Our starting design was an antibody Fv modelled against an antibiotic biosynthesis monooxygenase from Proteus.

Here is the target: MIKVIAEDFIKSGSIETVLPLYQELVKASQQEALCISYDLFVDEKDPGHFIFIESWPNKEALDIHCNSEHFRRIIPMIKQYTKAESKITLVNSVFDKNID

And here is the starting design: VH: EVQLVESGGGLVQPGGSLRLSCAASGFTFSMFYMNWVRQAPGKGLEWVGEIFNKGILTTTHYAESVKGRFTISRDDSKNSLYLQMNSLKTEDTAVYYCARLILPEFIDDDDGTGFDPWGQGTTVTVSS VL: DIVMTQTPLSLSVTPGQPASISCKSSQSLLSASGRTYLNWVLQKPGQSPQRLIYEVSNRASGVPDRFSGSGSGTDFTLKISRVEAEDVGVYYCMQTLGLATFGQGTKLEIK

In silico complex, binder last:
Amino acid sequence: MIKVIAEDFIKSGSIETVLPLYQELVKASQQEALCISYDLFVDEKDPGHFIFIESWPNKEALDIHCNSEHFRRIIPMIKQYTKAESKITLVNSVFDKNID
Amino acid sequence: EVQLVESGGGLVQPGGSLRLSCAASGFTFSMFYMNWVRQAPGKGLEWVGEIFNKGILTTTHYAESVKGRFTISRDDSKNSLYLQMNSLKTEDTAVYYCARLILPEFIDDDDGTGFDPWGQGTTVTVSS
Amino acid sequence: DIVMTQTPLSLSVTPGQPASISCKSSQSLLSASGRTYLNWVLQKPGQSPQRLIYEVSNRASGVPDRFSGSGSGTDFTLKISRVEAEDVGVYYCMQTLGLATFGQGTKLEIK
């Protein structure tokens, strides 16, 4: 299982513009057959700091997501409203599996 | 004016390498998927690959016929797209075009989908 | 890969007469968002390809209204109501729902 933390930094004047784009992206991504979970959060202290928390069974599922119509269309549209480069981190659980 | 200009084509022997460049102008290059498409003499259009950057994440995809031999890269600060071609074969002989993938706009833009613009092409000949 | 199949592969037309080109995809080009990612490209003799039609039926800027596109799902058609001499070239359908793929091309000639 692959867990992805993707952080977007949106210009303060553009938050209302990106919300419908984010809503469509989240809905479509949650409907992908291989999507385990796909959720968007906002930093409590920064309304322009959006944080995706995603789970995919393997790298092939993530590659399919990145090649999807909704990803390929919507992600570039959001990019024009960012104030900084997105930060993407692939993470593993420290305690989720037996270490033995 | 939106423009793409390819360069770097030439004659190369089988097994050789060549690096193509595509210079972009008139649009915000970093916002778009960029593509390479080739056309062998007397043949149709064949997609070669695509590239997009999201932050430090670079997403690339390749046609099966070129996987492992060709590498697409871009430098958004220079508005430039590149194709590194290694282990060239005679069947790689073609005119190589770069093309911008058009993105649907949210509300008021009617630019649509498809590839626009295309460059003028640069010719790669692989022969003994 | 989404396979795109064009018919005919060659077409010879008297000036002023209509022309029609069919394109079929191996799977639906309709996305969950309701958009259909079928495009038509024209390559005139000695020129690079140029976008002709996008999203099935929308003409690119500068394309004459004698060109029209139609279709849905997997079946699409490009029509030229009255062929002119400058319309000669090779017409490709292509999809951008996934990684781009092209039809074989249809060569239009004037007889």
């Amino acid at each position: 299982m692959i867990k992805v933390i993707a952080e977007d930094f949106i210009k303060s004047g553009s938050i209302e513009t990106v919300l419908p784009l984010y809503q469509e992206l989240v809905k479509a991504s949650q409907q992908e057959a291989l999507c385990i979970s796909y959720d968007l959060f906002v930093d409590e202290k920064d309304p322009g700091h959006f944080i995706f928390i995603e789970s995919w069974p393997n790298k092939e599922a993530l590659d399919i997501h990145c090649n999807s119509e909704h990803f390929r269309r919507i992600i570039p549209m959001i990019k024009q409203y960012t104030k900084a480069e997105s930060k993407i981190t692939l993470v593993n659980s420290v305690f989720d599996k037996n270490i033995d | 004016e939106v423009q793409l200009v390819e360069s770097g084509g030439g004659l190369v022997q089988p097994g050789g390498s060549l690096r193509l460049s595509c210079a972009a102008s008139g649009f915000t290059f970093s916002m778009f998927y960029m593509n390479w498409v080739r056309q062998a003499p007397g043949k149709g259009l064949e997609w070669v690959g695509e590239i997009f950057n999201k932050g430090i994440l670079t997403t690339t995809h390749y046609a099966e016929s070129v996987k492992g031999r060709f590498t697409i890269s871009r430098d958004d600060s220079k508005n430039s797209l590149y194709l590194q071609m290694n282990s060239l074969k005679t069947e790689d002989t073609a005119v190589y075009y770069c093309a911008r993938l058009i993105l649907p706009e949210f509300i008021d833009d009617d630019d649509g989908t498809g590839f626009d613009p295309w460059g003028q092409g640069t010719t790669v000949t692989v022969s003994s | 890969d989404i396979v795109m199949t064009q018919t005919p592969l060659s077409l010879s037309v008297t000036p002023g007469q209509p022309a029609s080109i069919s394109c079929k995809s191996s799977q639906s080009l309709l996305s969950a968002s309701g958009r259909t990612y079928l495009n038509w490209v024209l390559q005139k003799p000695g020129q690079s390809p140029q976008r002709l039609i996008y999203e099935v039926s929308n003409r690119a800027s500068g394309v004459p209204d004698r060109f029209s596109g139609s279709g849905s799902g997997t079946d699409f058609t490009l029509k030229i109501s009255r062929v002119e001499a400058e319309d000669v070239g090779v017409y490709y359908c292509m999809q951008t729902l996934g990684l781009a793929t092209f039809g074989q091309g249809t060569k239009l000639e004037i007889k």

I'll mark the binder's heavy and light chains with H: and L:, and leave target residues without a prefix. Numbering runs sequentially along each chain and follows no antibody scheme. Every structure and binding outcome here was computed, and none was measured.

The Fv sat mainly along a helical stretch of the target. H:Tyr33 lay against Arg72 and Pro76, H:Phe52 covered Ile75 and Pro76, and H:Glu50 formed a salt bridge with Arg72. H:Ser30 and H:Asn53 made backbone hydrogen bonds to Lys79, while H:Met31 rested on Gln80. From CDR-H2, H:Lys54 and H:Leu57 reached Ile88 on a nearby strand, and CDR-H3 touched Arg73, Pro76 and Met77. The light chain met Glu69 through CDR-L1, and Asn67 and Arg72 through CDR-L3.

I'll compare each variant with its parent, meaning the best design up to that point.

## Variant 1: H:M31W

The H:M31W variant was a keeper, predicted to bind the target better. In CDR-H1, tryptophan rested on Gln80 just as methionine had, and H:Phe52 gained contact with Lys79. A broad, rigid ring may have covered this part of the helix better than a flexible chain. This became the parent.

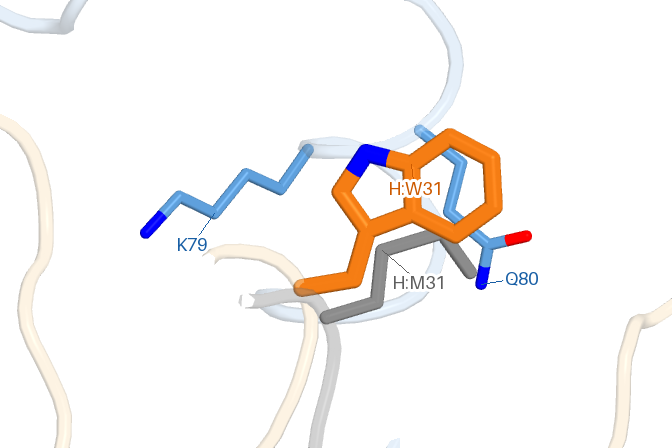
H:M31W beside target Lys79 and Gln80, with the old side chain in gray, the new one in orange and target residues in blue. These views use one predicted model apiece and draw its polar contacts as dashes; a bond that most other predictions lack is treated as absent in the text.

## Variant 2: H:Y33S

Next came H:Y33S, and this binder was predicted to bind far more weakly than the parent. The CDR-H1 tyrosine had lain across Arg72 and Pro76, whereas serine held no lasting contact. New contacts elsewhere did not compensate. Serine keeps a hydroxyl, so the ring's surface and reach were probably what mattered.

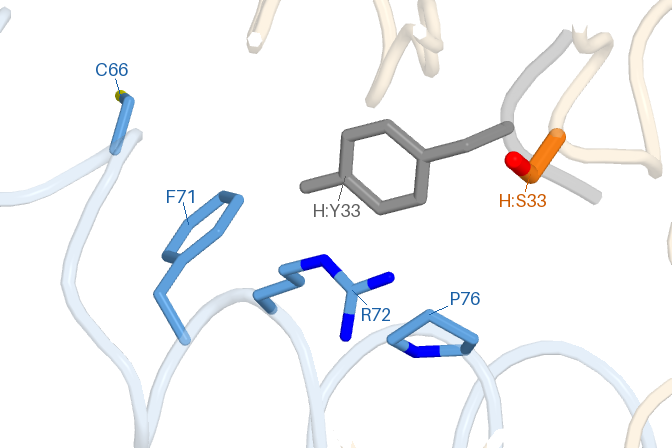
H:Y33S with target Cys66, Phe71, Arg72 and Pro76.

## Variant 3: H:Y33D

For the H:Y33D variant, the modelled interface was far worse. You might expect aspartate to pair with Arg72, but the variant could not be placed reliably, so I can't describe its contacts. Losing the ring over Arg72 and Pro76 would account for both this result and the serine one. H:Tyr33 stayed.

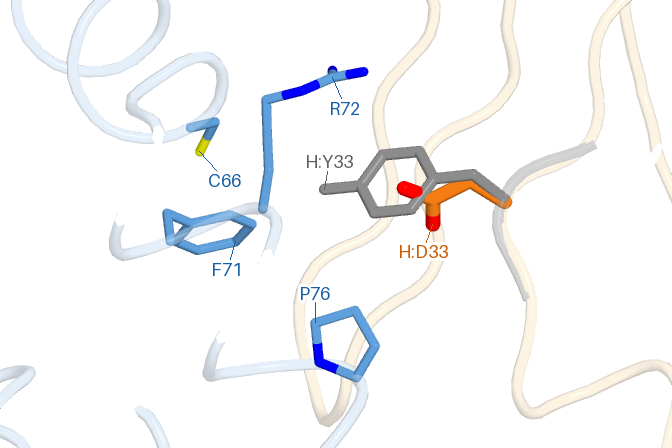
H:Y33D laid onto the parent's pose, near target Cys66, Phe71, Arg72 and Pro76.

## Variant 4: L:Y37L

That brings us to L:Y37L, where predicted binding held. This CDR-L1 tyrosine had touched and hydrogen-bonded to Glu69. Leucine did neither, and L:Ser31 and L:Ser33 let go of Glu69 too. Either those contacts were worth little, or gains in CDR-H2, including a salt bridge from H:Lys54 to Asp8, offset them. The parent was retained.

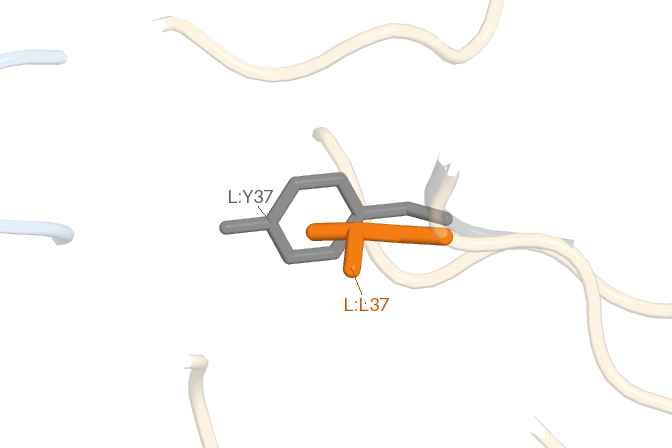
L:Y37L with the parent laid onto the new pose and no target residue near enough to draw.

## Variant 5: H:F52S

After H:F52S, the binder was expected to bind far more loosely. In CDR-H2, phenylalanine had spanned Ile75, Pro76 and Lys79. The serine variant gave no trustworthy arrangement of the complex, but a small polar group would plausibly leave that largely nonpolar patch uncovered. The phenylalanine stayed.

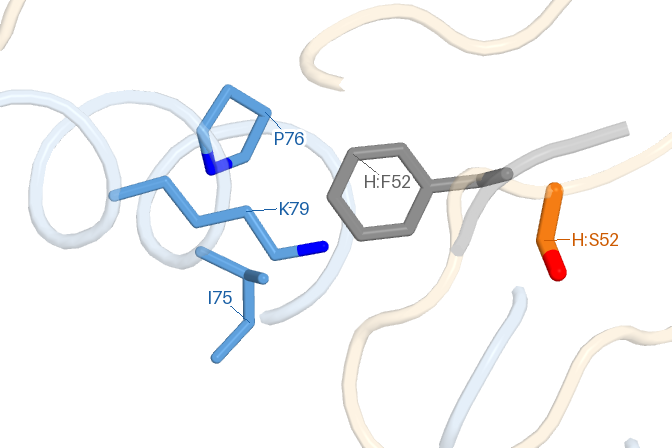
H:F52S with target Ile75, Pro76 and Lys79.

## Variant 6: H:W31F

With H:W31F, the modelled complex remained about as strong as before. Tryptophan had rested on Gln80, and phenylalanine lay against both Lys79 and Gln80. Either aromatic face seemed able to cover the carbon portions of these long side chains. With no clear gain, tryptophan was kept.

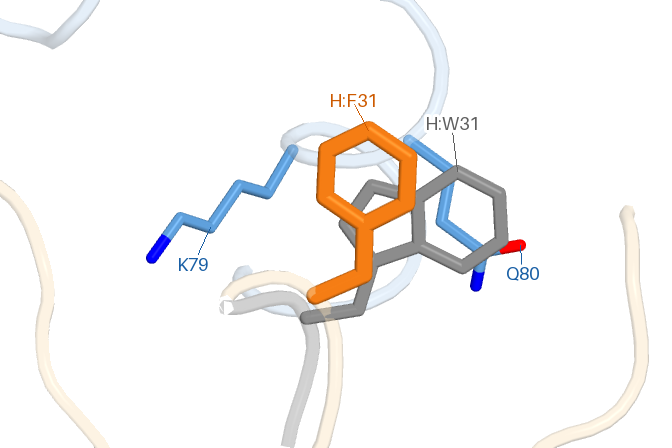
H:W31F next to target Lys79 and Gln80.

## Variant 7: H:W31D

The H:W31D variant was one to drop, with far worse predicted binding. Where tryptophan had sat against Gln80, aspartate only grazed it and Pro76, and H:Leu103 shifted from Pro76 to Arg72. No salt bridge formed with nearby Lys79, which suggested that a negative charge was a poor trade for the ring's surface.

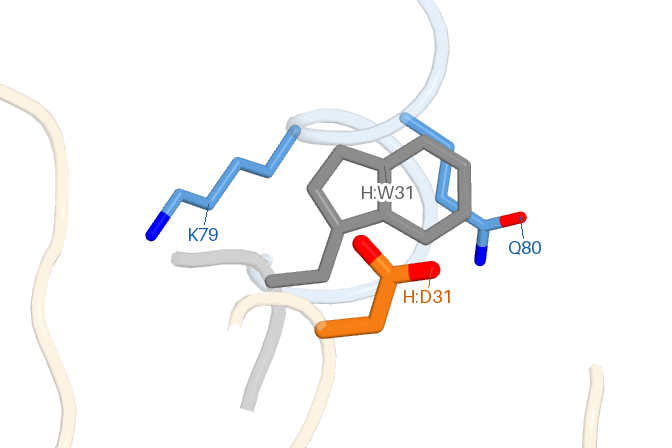
H:W31D alongside target Lys79 and Gln80.

## Variant 8: L:R35S

When L:R35S was evaluated, the binder was computed to bind about as strongly as the parent. The CDR-L1 arginine had been close to Arg73, positive beside positive, and serine made no stable contact. Any relief of repulsion may have been cancelled by the loop's lost hydrogen bonds to Glu69, though heavy-chain contacts shifted too. The change was not carried forward.

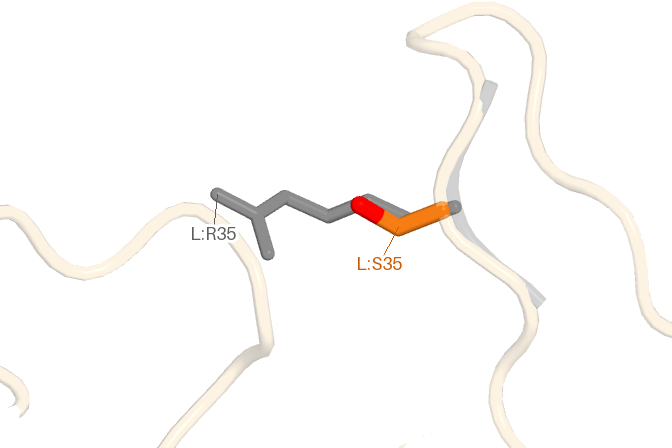
L:R35S with the parent overlaid on the new pose and no target residue within drawing range.

## Variant 9: H:K54Y

For H:K54Y, the interface was predicted to bind better. In CDR-H2, lysine had touched Ile75, Ser86 and Ile88. Tyrosine kept those partners, added Phe71 and Asp8, and hydrogen-bonded to Asp8. Nearby, H:Phe52 reached Phe71 and H:Ile56 reached Ile88.

Why might tyrosine suit this spot between helix and strands? Its ring can lie among nonpolar side chains while its hydroxyl meets a carboxylate. The new parent carried H:M31W/H:K54Y.

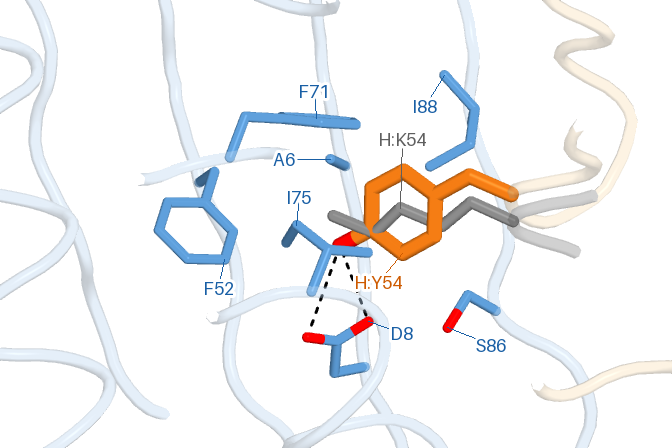
H:K54Y among target Ala6, Asp8, Phe52, Phe71, Ile75, Ser86 and Ile88.

## Variant 10: H:W31N

Now to H:W31N, for which computed binding worsened. In this parent, tryptophan lay against both Lys79 and Gln80, while asparagine merely brushed them and Pro76. H:Ile107 also lost Gln80. Asparagine is neutral, so a short polar side chain seemed inadequate here even without a charge. The parent stood.

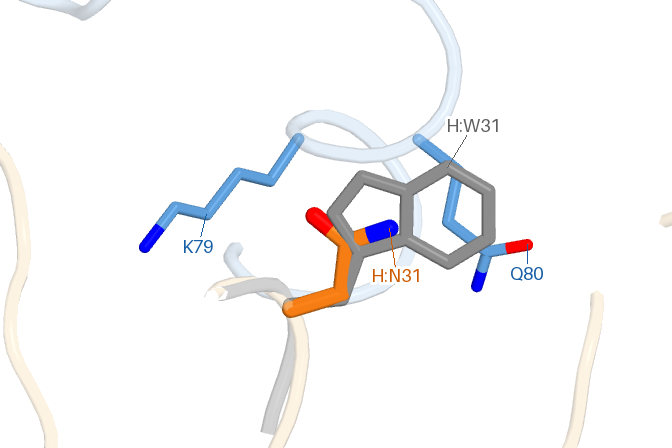
H:W31N with target Lys79 and Gln80.

## Variant 11: H:W31D

After H:W31D, now alongside H:Tyr54, the binder was expected to bind more loosely. Aspartate gave up the ring's hold on Lys79 and Gln80 for a glancing touch on Lys79. The penalty was smaller than in the earlier parent, but it again pointed to a need for broad surface. Tryptophan stayed.

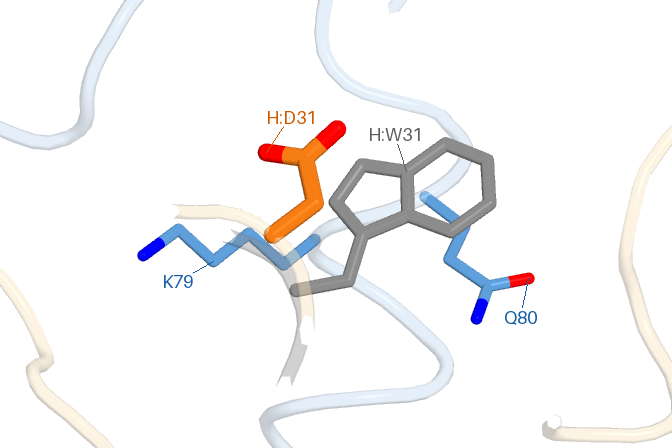
H:W31D near target Lys79 and Gln80.

## Variant 12: L:S33V

Owing to L:S33V, the modelled complex weakened. The CDR-L1 serine had hydrogen-bonded to Glu69. Valine, lacking a hydroxyl, leaned on Arg73, and L:Tyr37 no longer lay against Glu69. Remember, though, that the serine's bond had vanished in earlier variants at no net cost, so valine's branched bulk may have contributed. The change was dropped.

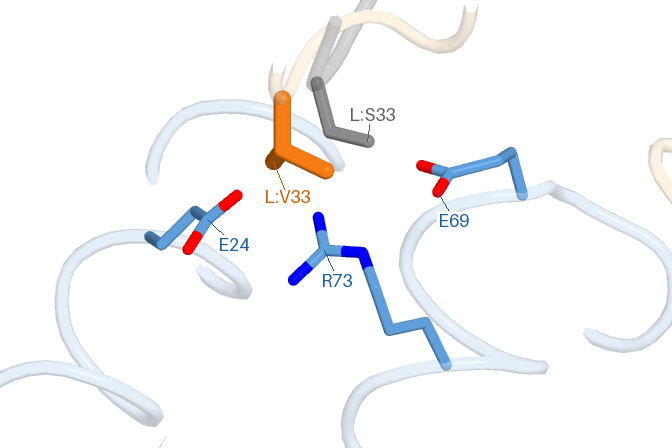
L:S33V with target Glu24, Glu69 and Arg73.

## Variant 13: H:G55K

The H:G55K variant was discarded, being predicted to bind far worse. Glycine had only skimmed Glu85, Ser86 and Ile88. Lysine formed a salt bridge with Asp8 and lay along Ser86, Lys87 and Ile88, while H:Phe52 lost Phe71 and H:Ile107 lost Gln80. The contacts alone don't explain so large a fall. Perhaps CDR-H2 needed a backbone shape that glycine adopts most easily.

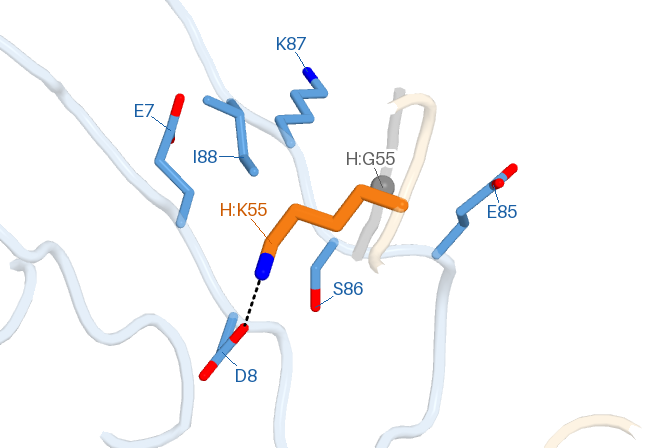
H:G55K among target Glu7, Asp8, Glu85, Ser86, Lys87 and Ile88.

## Variant 14: H:F106L

Next was H:F106L, and this binder roughly matched the parent in predicted strength. Although this CDR-H3 phenylalanine had touched Met77 at the start, it had no persistent contact in the current parent, and leucine scarcely reached Gq80's edge. Apparently there was little to lose or gain, and phenylalanine remained.

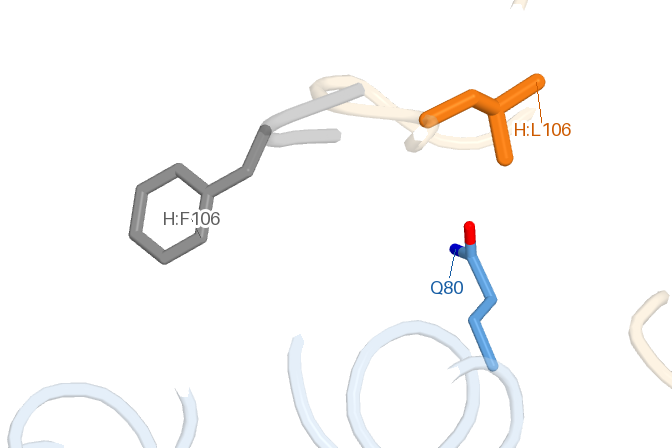
H:F106L near target Gln80, with the parent laid onto the new pose.

## Variant 15: H:L101I

For the H:L101I variant, the computed interface was worse. Both isomers made only faint contact with Arg72, so direct contacts offered no explanation. However, H:Leu103 lost Arg72 and H:Ile107 lost Gln80, hinting that branching nearer the backbone had disturbed CDR-H3. Leucine was kept.

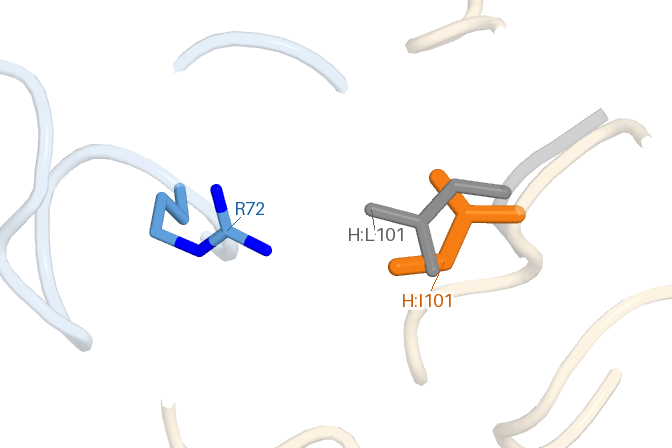
H:L101I beside target Arg72.

## Variant 16: H:I107K

We come to H:I107K, where predicted binding declined. The CDR-H3 isoleucine had rested against Gln80, and lysine found no regular partner. A compact nonpolar side chain probably settled on the helix more readily than a flexible, charged one that favors water. The parent was unchanged.

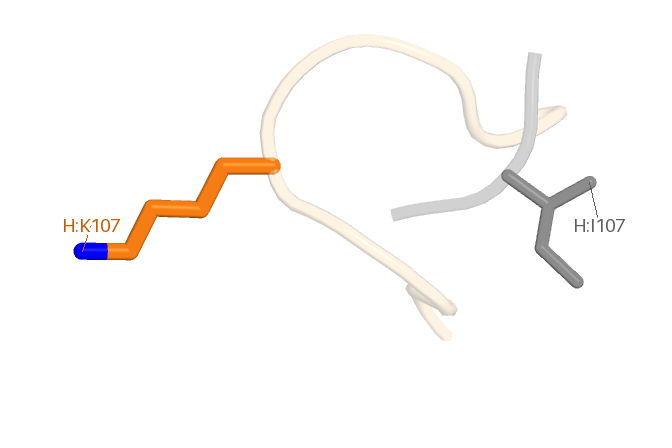
H:I107K with the parent superimposed on the new pose and no target residue close enough to show.

## Variant 17: H:G55H

After H:G55H, the binder was expected to hold the target more loosely. Where glycine had hardly made contact, histidine lay along Glu85 through Ile88 and hydrogen-bonded to the backbone of Ser86 and Ile88. H:Phe52 lost Phe71. As with lysine, richer local contacts came with a poorer result, consistent with a cost in loop shape or crowding. Glycine stayed.

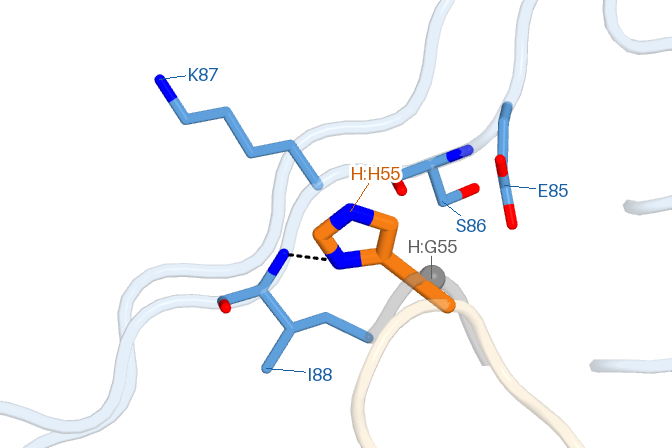
H:G55H with target Glu85, Ser86, Lys87 and Ile88.

## Variant 18: H:P104G

Owing to H:P104G, the modelled complex strengthened greatly. Proline had rested on Arg73, and glycine only brushed Arg73 and Met77. The gains appeared elsewhere: H:Glu105 made a backbone hydrogen bond to Gq80 and L:Arg35 settled against Arg73, although H:Ile56 lost Ile88. Releasing proline's backbone constraint may have let CDR-H3 fit the helix better. This change was kept.

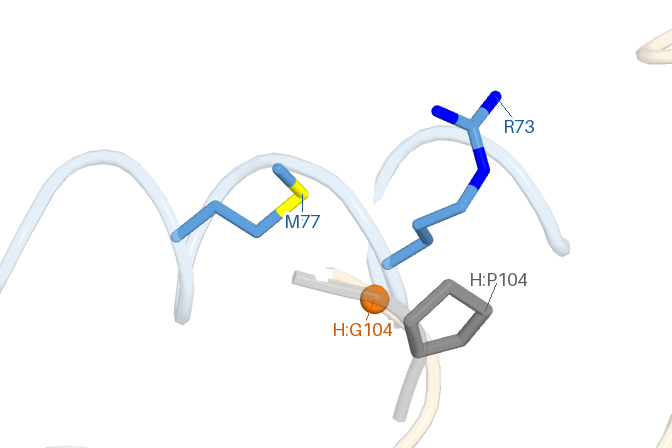
H:P104G with target Arg73 and Met77.

## The final design and what the predictions favor

The best design overall was H:M31W/H:K54Y/H:P104G. It was predicted to bind far better than the start, with a confidently modelled interface.

Here is its sequence: VH: EVQLVESGGGLVQPGGSLRLSCAASGFTFSWFYMNWVRQAPGKGLEWVGEIFNYGILTTTHYAESVKGRFTISRDDSKNSLYLQMNSLKTEDTAVYYCARLILGEFIDDDDGTGFDPWGQGTTVTVSS VL: DIVMTQTPLSLSVTPGQPASISCKSSQSLLSASGRTYLNWVLQKPGQSPQRLIYEVSNRASGVPDRFSGSGSGTDFTLKISRVEAEDVGVYYCMQTLGLATFGQGTKLEIK

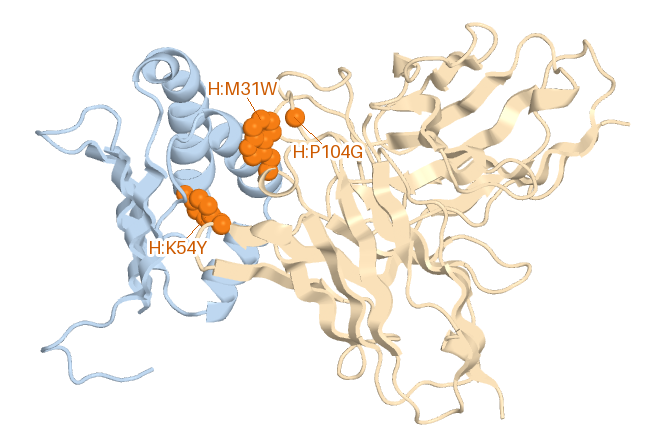
The whole final complex, with the target in pale blue, the binder in pale orange and the side chains that differ from the start as orange spheres.

So what did this target want? The predictions favored aromatic surface along its helical face: H:Tyr33 over Arg72 and Pro76, H:Phe52 over Ile75, Pro76 and Lys79, and tryptophan or phenylalanine at H:31 against Lys79 and Gln80. They also favored tyrosine at H:54, with a ring for Phe71, Ile75 and Ile88 and a hydroxyl for Asp8. The salt bridge from H:Glu50 to Arg72 and the backbone bonds to Lys79 were present at both start and finish, though no variant tested them directly.

Around that core, the predictions preferred glycine at H:55 and H:104, leucine at H:101 and isoleucine at H:107, which ended up against Gln80 and Tyr81. The light chain was more forgiving at L:35 and L:37, but serine did better than valine at L:33.

They argued against short polar or acidic side chains at H:31 and H:33, serine at H:52, and lysine at H:107. And they warned against adding bulk at H:55, where extra contacts came with weaker predicted binding.